# Substitutions in a nanobody against Cas2

The starting design is a 122-residue nanobody, modelled against a helix and the neighbouring loops and strand of the bacterial CRISPR-associated endoribonuclease Cas2.

Target sequence: MARRRHLIAYDIADERRLRRVVKVMESYGERLQYSVFLCDMSPGGLARWRSEILDVIDLSVDSVVVIDVGSPGQEDLTVIGAPRTLPRSGAMIV

Starting nanobody: QVQLQESGGGLVQAGGSLRLSCAVSGSVDNIDLMGWYRQAPGKQREFVASIISNGKEQYRDSVKGRFTISRDNAKNTVYLQMNSLKPEDTAVYYCNAQFLETGGGPSLKDYWGQGTQVTVSS

The predicted pose of the binder on its target:
């Protein structure tokens, strides 16, 4: 199944949960900003990521925003300033 | 197509109990999050309770110990048992279900019911 690129931003109210969330995010994608990741996930990957995130976060005070930006590498993404590593999607950028 | 139908709302005196139900219909196999939110007049919608597919429950602090969420997977139905009700619990209660839709391209789907009124008189 084709992977889709997801922009994922989060706001986690507790430091222990935050560290756990970051660990999950690092296994699924690349950090763009302190609390923003870009993740290329297949259907199975998305399901697994969601299961792991729901097990960690506290829905009463934490939030996770997910934007499906389509096929990897076809989004209009610009980085101003310090370069960022993007997930491998055909065009590799440091 | 997926539809959510709430039931069980009504008028109750303070200290009383109500049990809300939310039935999910349609071709849905992978509901991994179900929950309840509420909105009182002039206020923002707020989280009340949730249950995920592994059985983990979460509650808004103000309802802990009084409300219990549960799920019947065979019926694709979530319940909210509301005990020791207070006038502050008066609101429209909304059911929410999230799941991964399969076929063509996976995506997270977020469905809401139409709401059921709960009114707690003093």
């Amino acid at each position: 199944m084709a992977r889709r690129r997801h922009l994922i931003a989060y706001d986690i109210a507790d430091e222990r949960r935050l560290r756990r969330v970051v660990k999950v995010m690092e296994s699924y994608g690349e950090r763009l900003q302190y609390s923003v990741f870009l993740c290329d996930m297949s259907p199975g990957g998305l399901a697994r990521w969601r299961s792991e995130i729901l097990d960690v976060i506290d829905l009463s005070v934490d939030s996770v925003v997910v934007i499906d930006v389509g096929s990897p590498g076809q989004e209009d993404l610009t980085v101003i300033g310090a370069p960022r590593t993007l997930p491998r999607s055909g065009a590799m950028i440091v | 197509q997926v539809q959510l139908q709430e039931s069980g709302g009504g008028l109750v005196q303070a200290g009383g109990s109500l049990r809300l139900s939310c039935a999910v219909s349609g071709s849905v196999d992978n509901i991994d999050l179900m929950g309840w939110y509420r909105q009182a007049p002039g206020k923002q919608r707020e989280f009340v309770a949730s249950i995920i597919s592994n059985g983990k429950e979460q509650y808004r602090d103000s309802v802990k110990g009084r409300f219990t969420i549960s799920r019947d997977n065979a019926k694709n139905t979530v319940y909210l048992q509301m005990n020791s009700l207070k006038p502050e619990d008066t609101a429209v209660y909304y059911c929410n279900a999230q799941f991964l839709e399969t076929g063509g391209g996976p995506s997270l789907k977020d469905y809401w019911g139409q709401g059921t009124q709960v009114t707690v008189s003093s």

Numbering is sequential along each chain and follows no antibody scheme. Structures and outcomes alike come from computational prediction, with nothing measured.

Target Arg50 sits mid-site, forming a salt bridge with Asp32 of CDR1 and a hydrogen bond with Gln98 of CDR3. On one side, CDR3 places Leu100 on target Leu46 and Ala47, Pro106 on target Pro43, and Leu108 on target Arg50 and Val66. On the other, binder Leu33, Phe47 and Ile52 cover target Leu54, Leu59 and Ser60, while Lys56 and Gln58 of CDR2 hydrogen-bond to the target's backbone. Each step modifies the best design so far, the incumbent, and is compared with it.

1. Leu100 to Ala, in CDR3, leaves predicted binding about the same and is not kept. Alanine still touches target Ala47 but cannot reach Leu46. Binder Leu108 picks up that leucine, which may compensate.

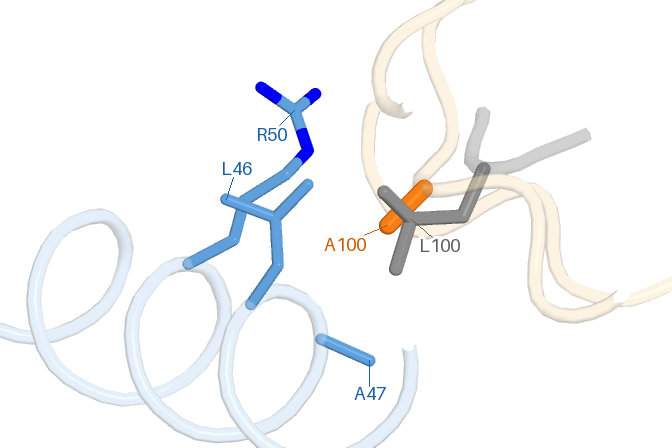
Leu100 to Ala beside target Leu46, Ala47 and Arg50, with the old side chain gray, the new one orange and target residues blue. Only one of the repeated predictions is pictured each time, with dashes for its possible hydrogen bonds; the text counts only contacts that most of the models share.

2. With Asp32 to Ser in CDR1 and Tyr59 to Arg in CDR2, predicted binding is weaker. No reliable pose emerges. Serine cannot form the salt bridge to target Arg50, a plausible cause, but the arginine may contribute too.

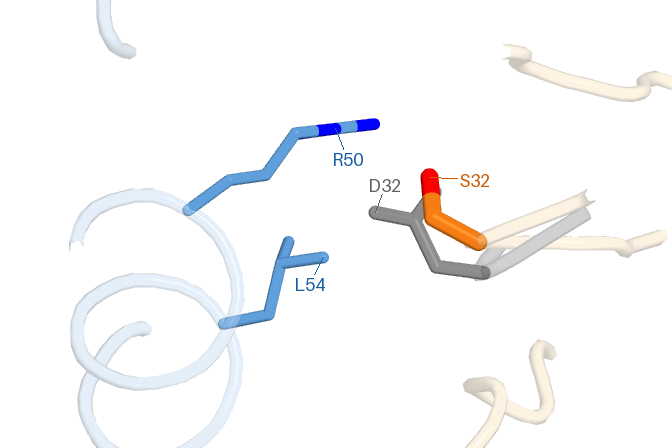
Asp32 to Ser, near target Arg50 and Leu54.

3. Ser50 to Asn in CDR2, with Pro106 to Val in CDR3, is predicted to diminish binding greatly. In the incumbent, the serine grazes target Leu59 and the proline rests on target Pro43. Removing proline might loosen the loop, but the variant's placement is uncertain and neither substitution is isolated.

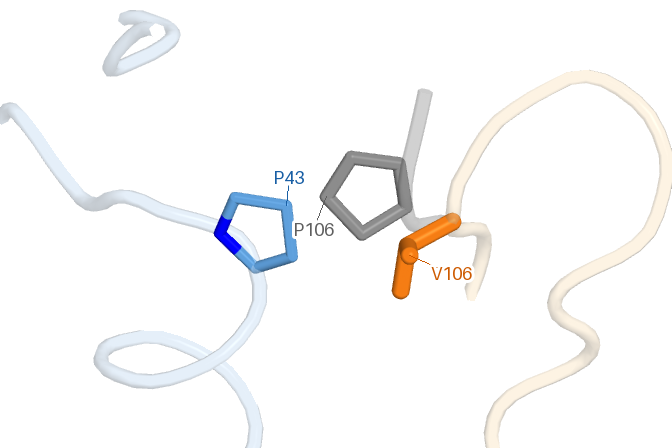
Pro106 to Val, beside target Pro43.

4. Gln58 to Phe, in CDR2, makes predicted binding stronger and becomes the incumbent. The ring forfeits glutamine's hydrogen bonds to the backbone of target Ile57 and Leu59 but still lies against target Asp58 and Leu59. Nearby, binder Ile52 gains contact with target Leu59, while binder Leu33 leaves target Leu54 and binder Lys56 loses its hydrogen bond. A broad nonpolar face may be worth more on this loop than hydrogen bonds that compete with water.

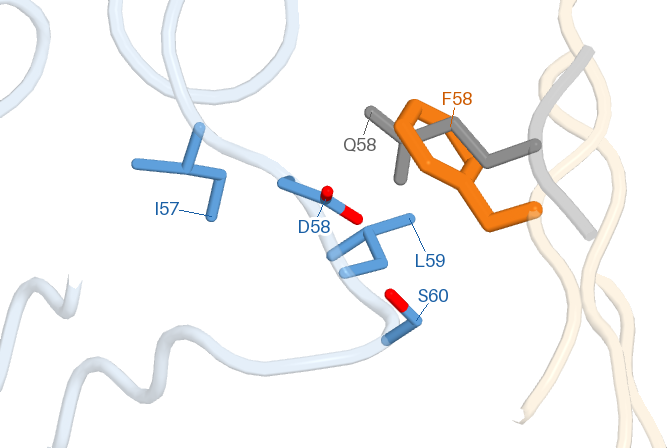
Gln58 to Phe, against target Ile57, Asp58, Leu59 and Ser60.

5. Tyr59 to Glu, in CDR2, sends computed binding down. Either residue only brushes target Ser60, but binder Ile52 loses target Leu59 and binder Leu100 loses target Arg50. The effect seems indirect, and the local contacts do not explain it.

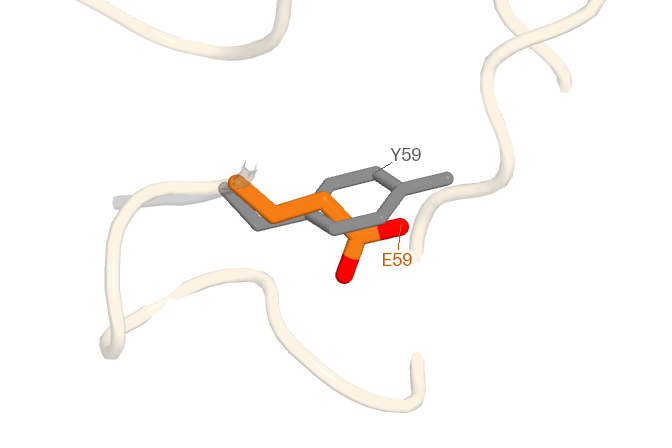
Tyr59 to Glu, with no target residue close enough to draw.

6. With Phe58 to Leu, predicted binding is much weaker. The ring that covers target Asp58 and Leu59 is gone, and the nanobody no longer docks convincingly. Hydrophobicity alone is apparently not enough here.

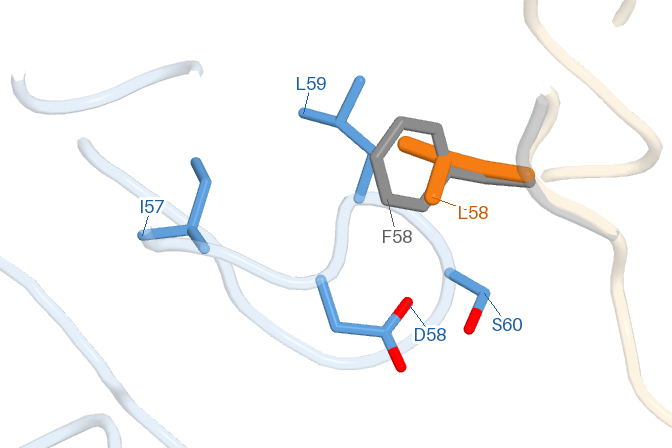
Phe58 to Leu, laid onto the earlier design's pose beside target Asp58 and Leu59.

7. Leu100 to His and Leu108 to Gln, both in CDR3, drive computed binding sharply down. The incumbent's two leucines together cover target Leu46, Ala47 and Arg50. Polar replacements probably suit this largely nonpolar surface poorly, though there is no dependable pose to inspect.

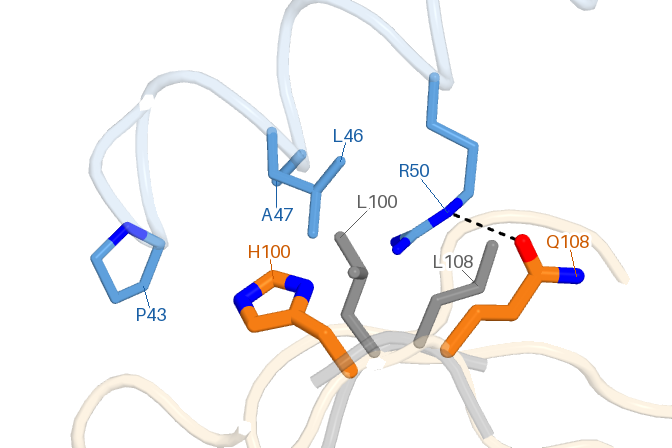
Leu100 to His and Leu108 to Gln, with target Pro43, Leu46, Ala47 and Arg50.

8. Phe58 to Ile with Leu100 to Ile is predicted to diminish binding. Binder Ile58 keeps target Leu59 but loses Asp58, and binder Ile100 keeps target Leu46 and Ala47 but loses Arg50. Both beta-branched side chains cover less of the target, so either could be responsible.

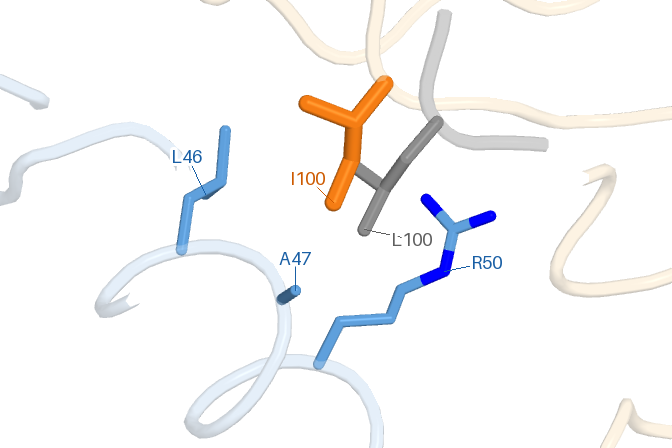
Leu100 to Ile, beside target Leu46, Ala47 and Arg50.

9. Leu33 to Tyr in CDR1 and Ser107 to Thr in CDR3 make predicted binding far weaker. The leucine sits on target Leu59, whereas the serine hardly reaches target Leu46. A bulky tyrosine may crowd the interface, but with the pose unresolved this is conjecture.

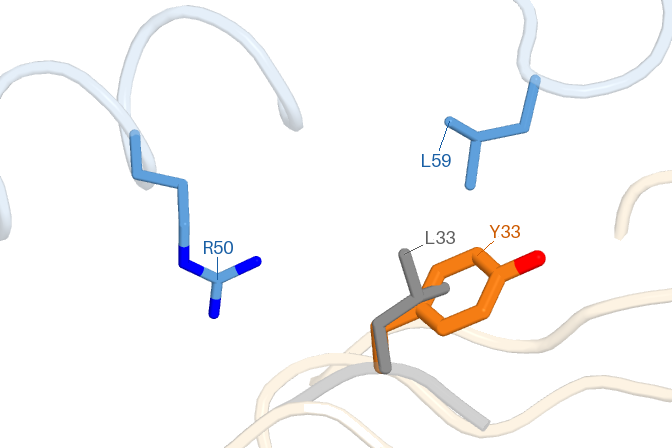
Leu33 to Tyr, near target Arg50 and Leu59.

10. With Phe58 to Lys, computed binding goes down steeply. Target Asp58 might look like a salt-bridge partner, yet no credible complex forms. A flexible, charged chain presumably cannot replace the ring on target Leu59.

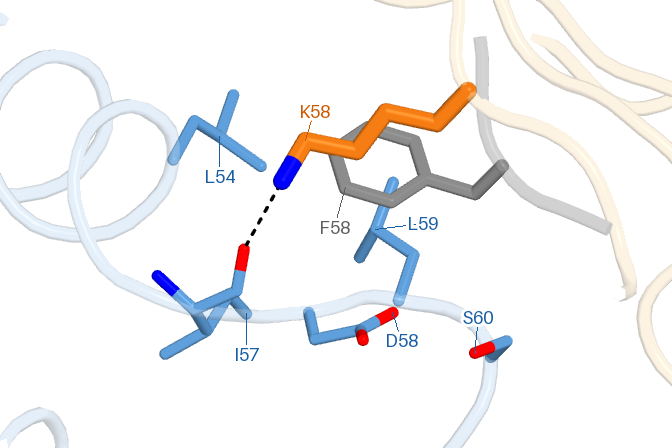
Phe58 to Lys, with target Leu54, Asp58 and Leu59.

11. Ser107 to Trp, in CDR3, is predicted to boost binding greatly and joins Phe58 in the incumbent. Where serine merely skims target Leu46, tryptophan packs against target Arg3, Arg4, His6, Ser42, Pro43 and Leu46. Binder Pro106 also gains target Asp68. The likely benefit is that the large indole spans the target's N-terminal segment and the start of the helix, burying surface that serine leaves open.

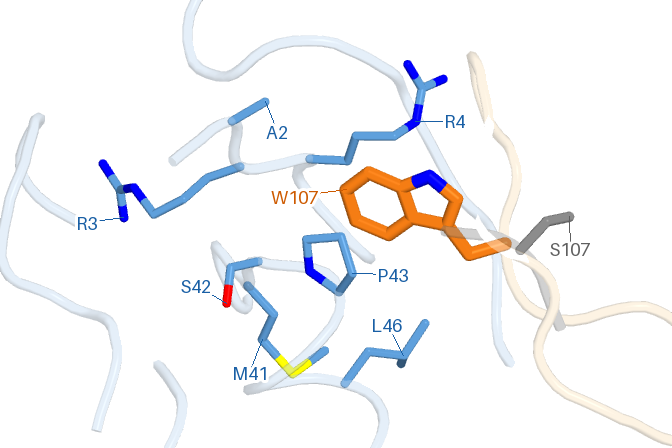
Ser107 to Trp, among target Arg3, Arg4, Ser42, Pro43 and Leu46.

12. Trp107 to Tyr gives weaker predicted binding. Tyrosine holds target Arg4, Pro43 and Leu46 but gives up Arg3, His6 and Ser42. This step suggests that the size of the aromatic surface matters.

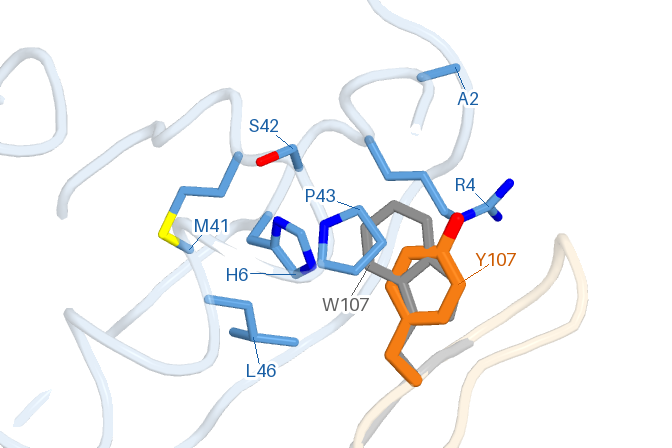
Trp107 to Tyr, among target Arg4, His6, Ser42, Pro43 and Leu46.

13. Leu100 to Gly brings computed binding far down. Packing on target Leu46, Ala47 and Arg50 dwindles to glancing contact with the latter two. Binder Glu101 moves onto target Ala47, but binder Asp32, Pro106 and Trp107 all lose some packing. Since alanine is tolerated in the starting design, the cost may come from losing the last side-chain carbon or from a more flexible loop.

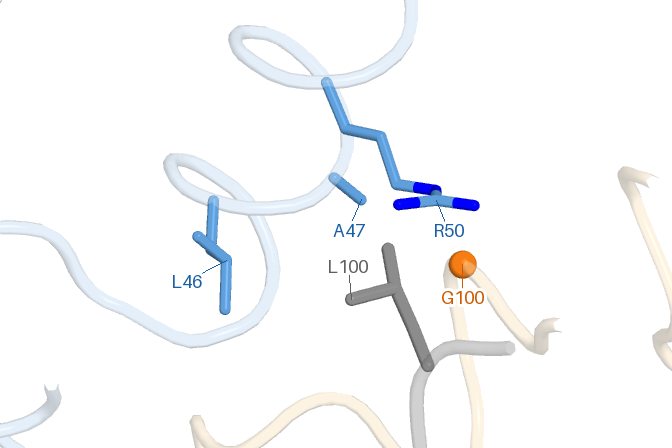
Leu100 to Gly, beside target Leu46, Ala47 and Arg50.

14. After Ile52 to Val, in CDR2, predicted binding is essentially unchanged, and the incumbent stays. The shorter side chain only grazes target Leu54 and Leu59, while binder Lys56 regains its hydrogen bond to the backbone of target Asp55. Isoleucine's closer contact with that Leu59 appears dispensable.

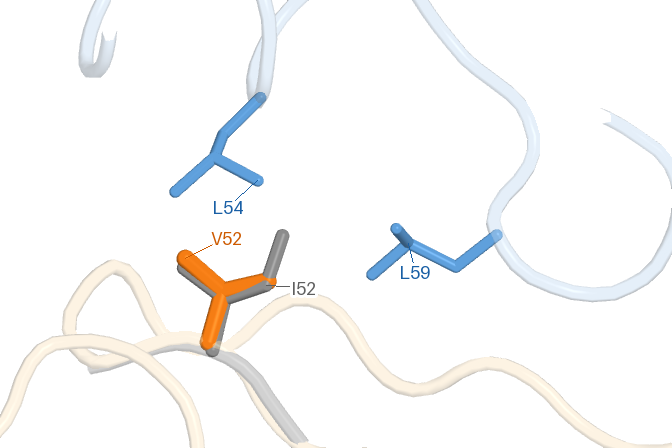
Ile52 to Val, near target Leu54 and Leu59.

15. Phe58 to Val with Gln98 to Glu is predicted to diminish binding severely. Glutamate could in principle turn the hydrogen bond to target Arg50 into a salt bridge, but no trustworthy pose results. Losing the ring may be explanation enough, so the glutamate's own effect is unknown.

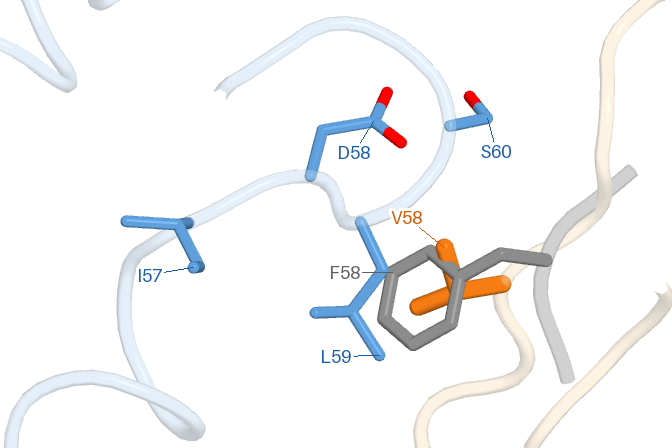
Phe58 to Val, beside target Ile57, Asp58, Leu59 and Ser60.

16. With Tyr59 to Ala in CDR2 and Thr102 to Phe in CDR3, computed binding goes up, and both enter the incumbent. Alanine, like tyrosine, scarcely meets target Ser60. Phenylalanine turns a marginal contact with target Pro43 into packing on Pro43 and Met1. Binder Trp107 trades target His6 for Met1, and binder Lys56 bonds to the backbone of target Asp55. The contacts point to the new ring, but the two substitutions are not separated here.

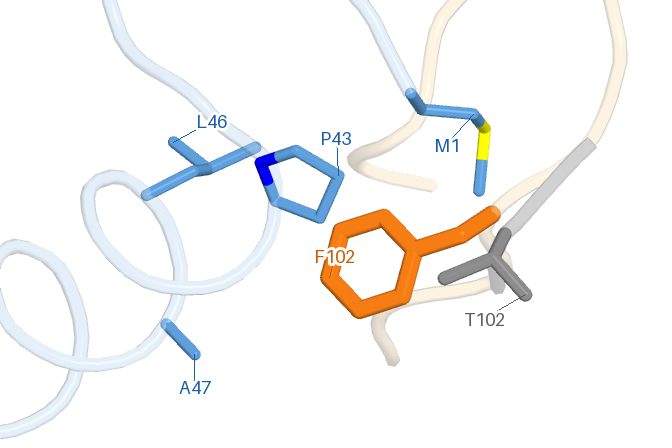
Thr102 to Phe, with target Met1, Pro43, Leu46 and Ala47.

17. Phe58 to Leu, now on this incumbent, again makes predicted binding much weaker. Without the ring on target Asp58 and Leu59, the nanobody cannot be placed reliably. The enlarged CDR3 interface evidently does not make up for it.

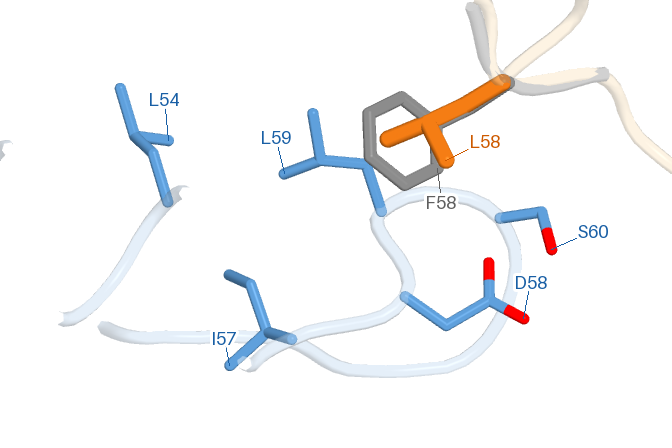
Phe58 to Leu, laid onto the earlier design's pose near target Leu54, Asp58 and Leu59.

18. Phe58 to Met, with Phe99 to Leu in CDR3, sends computed binding sharply down. Methionine retains target Leu59 but not Asp58, and binder position 99 loses its faint touch on target Arg50. That fits a preference for a ring at binder position 58, although Phe99 may also support the shape of CDR3.

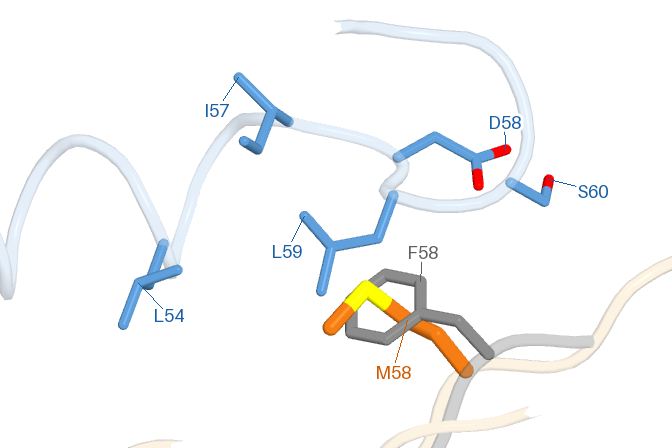
Phe58 to Met, near target Leu54, Asp58 and Leu59.

19. Ile52 to Leu with Phe102 to Thr leaves predicted binding far weaker. Threonine loses the packing on target Met1 and Pro43. Binder Leu52, Leu33 and Phe58 all settle on target Leu54, with Leu33 leaving target Leu59 and Phe58 leaving target Asp58. Binder Lys56 swaps its backbone hydrogen bond for a salt bridge with target Asp55. Either the lost ring or this rearrangement could account for the drop.

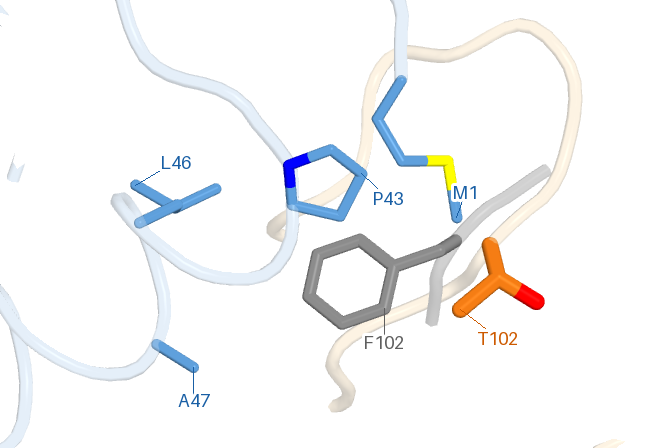
Phe102 to Thr, with target Met1, Pro43, Leu46 and Ala47.

The best design is the incumbent from step 16, carrying Gln58 to Phe, Tyr59 to Ala, Thr102 to Phe and Ser107 to Trp. Its predicted binding is much stronger than the starting design's, and its interface is modelled with confidence.

Final nanobody: QVQLQESGGGLVQAGGSLRLSCAVSGSVDNIDLMGWYRQAPGKQREFVASIISNGKEFARDSVKGRFTISRDNAKNTVYLQMNSLKPEDTAVYYCNAQFLEFGGGPWLKDYWGQGTQVTVSS

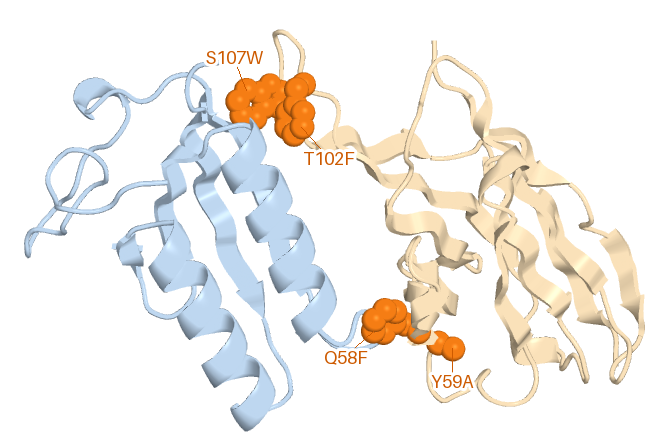
The whole final complex, with the target pale blue, the binder pale orange and side chains that differ from the start as orange spheres.

The predictions favor aromatic packing at both ends of the site. Binder position 58 does best with phenylalanine on target Asp58 and Leu59, and position 107 with tryptophan between the target's N-terminal segment and its Pro43 and Leu46. Phenylalanine at binder position 102, on target Met1 and Pro43, probably helps, though it is never tested alone. In the middle, the favored designs keep binder Asp32 and Gln98 as polar partners for target Arg50, with leucines at binder positions 33, 100 and 108 for nonpolar packing; most of that evidence comes from paired substitutions.

The predictions disfavor replacing the binder's Phe58 with aliphatic or charged side chains, shrinking its Trp107 to tyrosine, and placing glycine at 100, glutamate at 59, or polar residues at 100 and 108 together.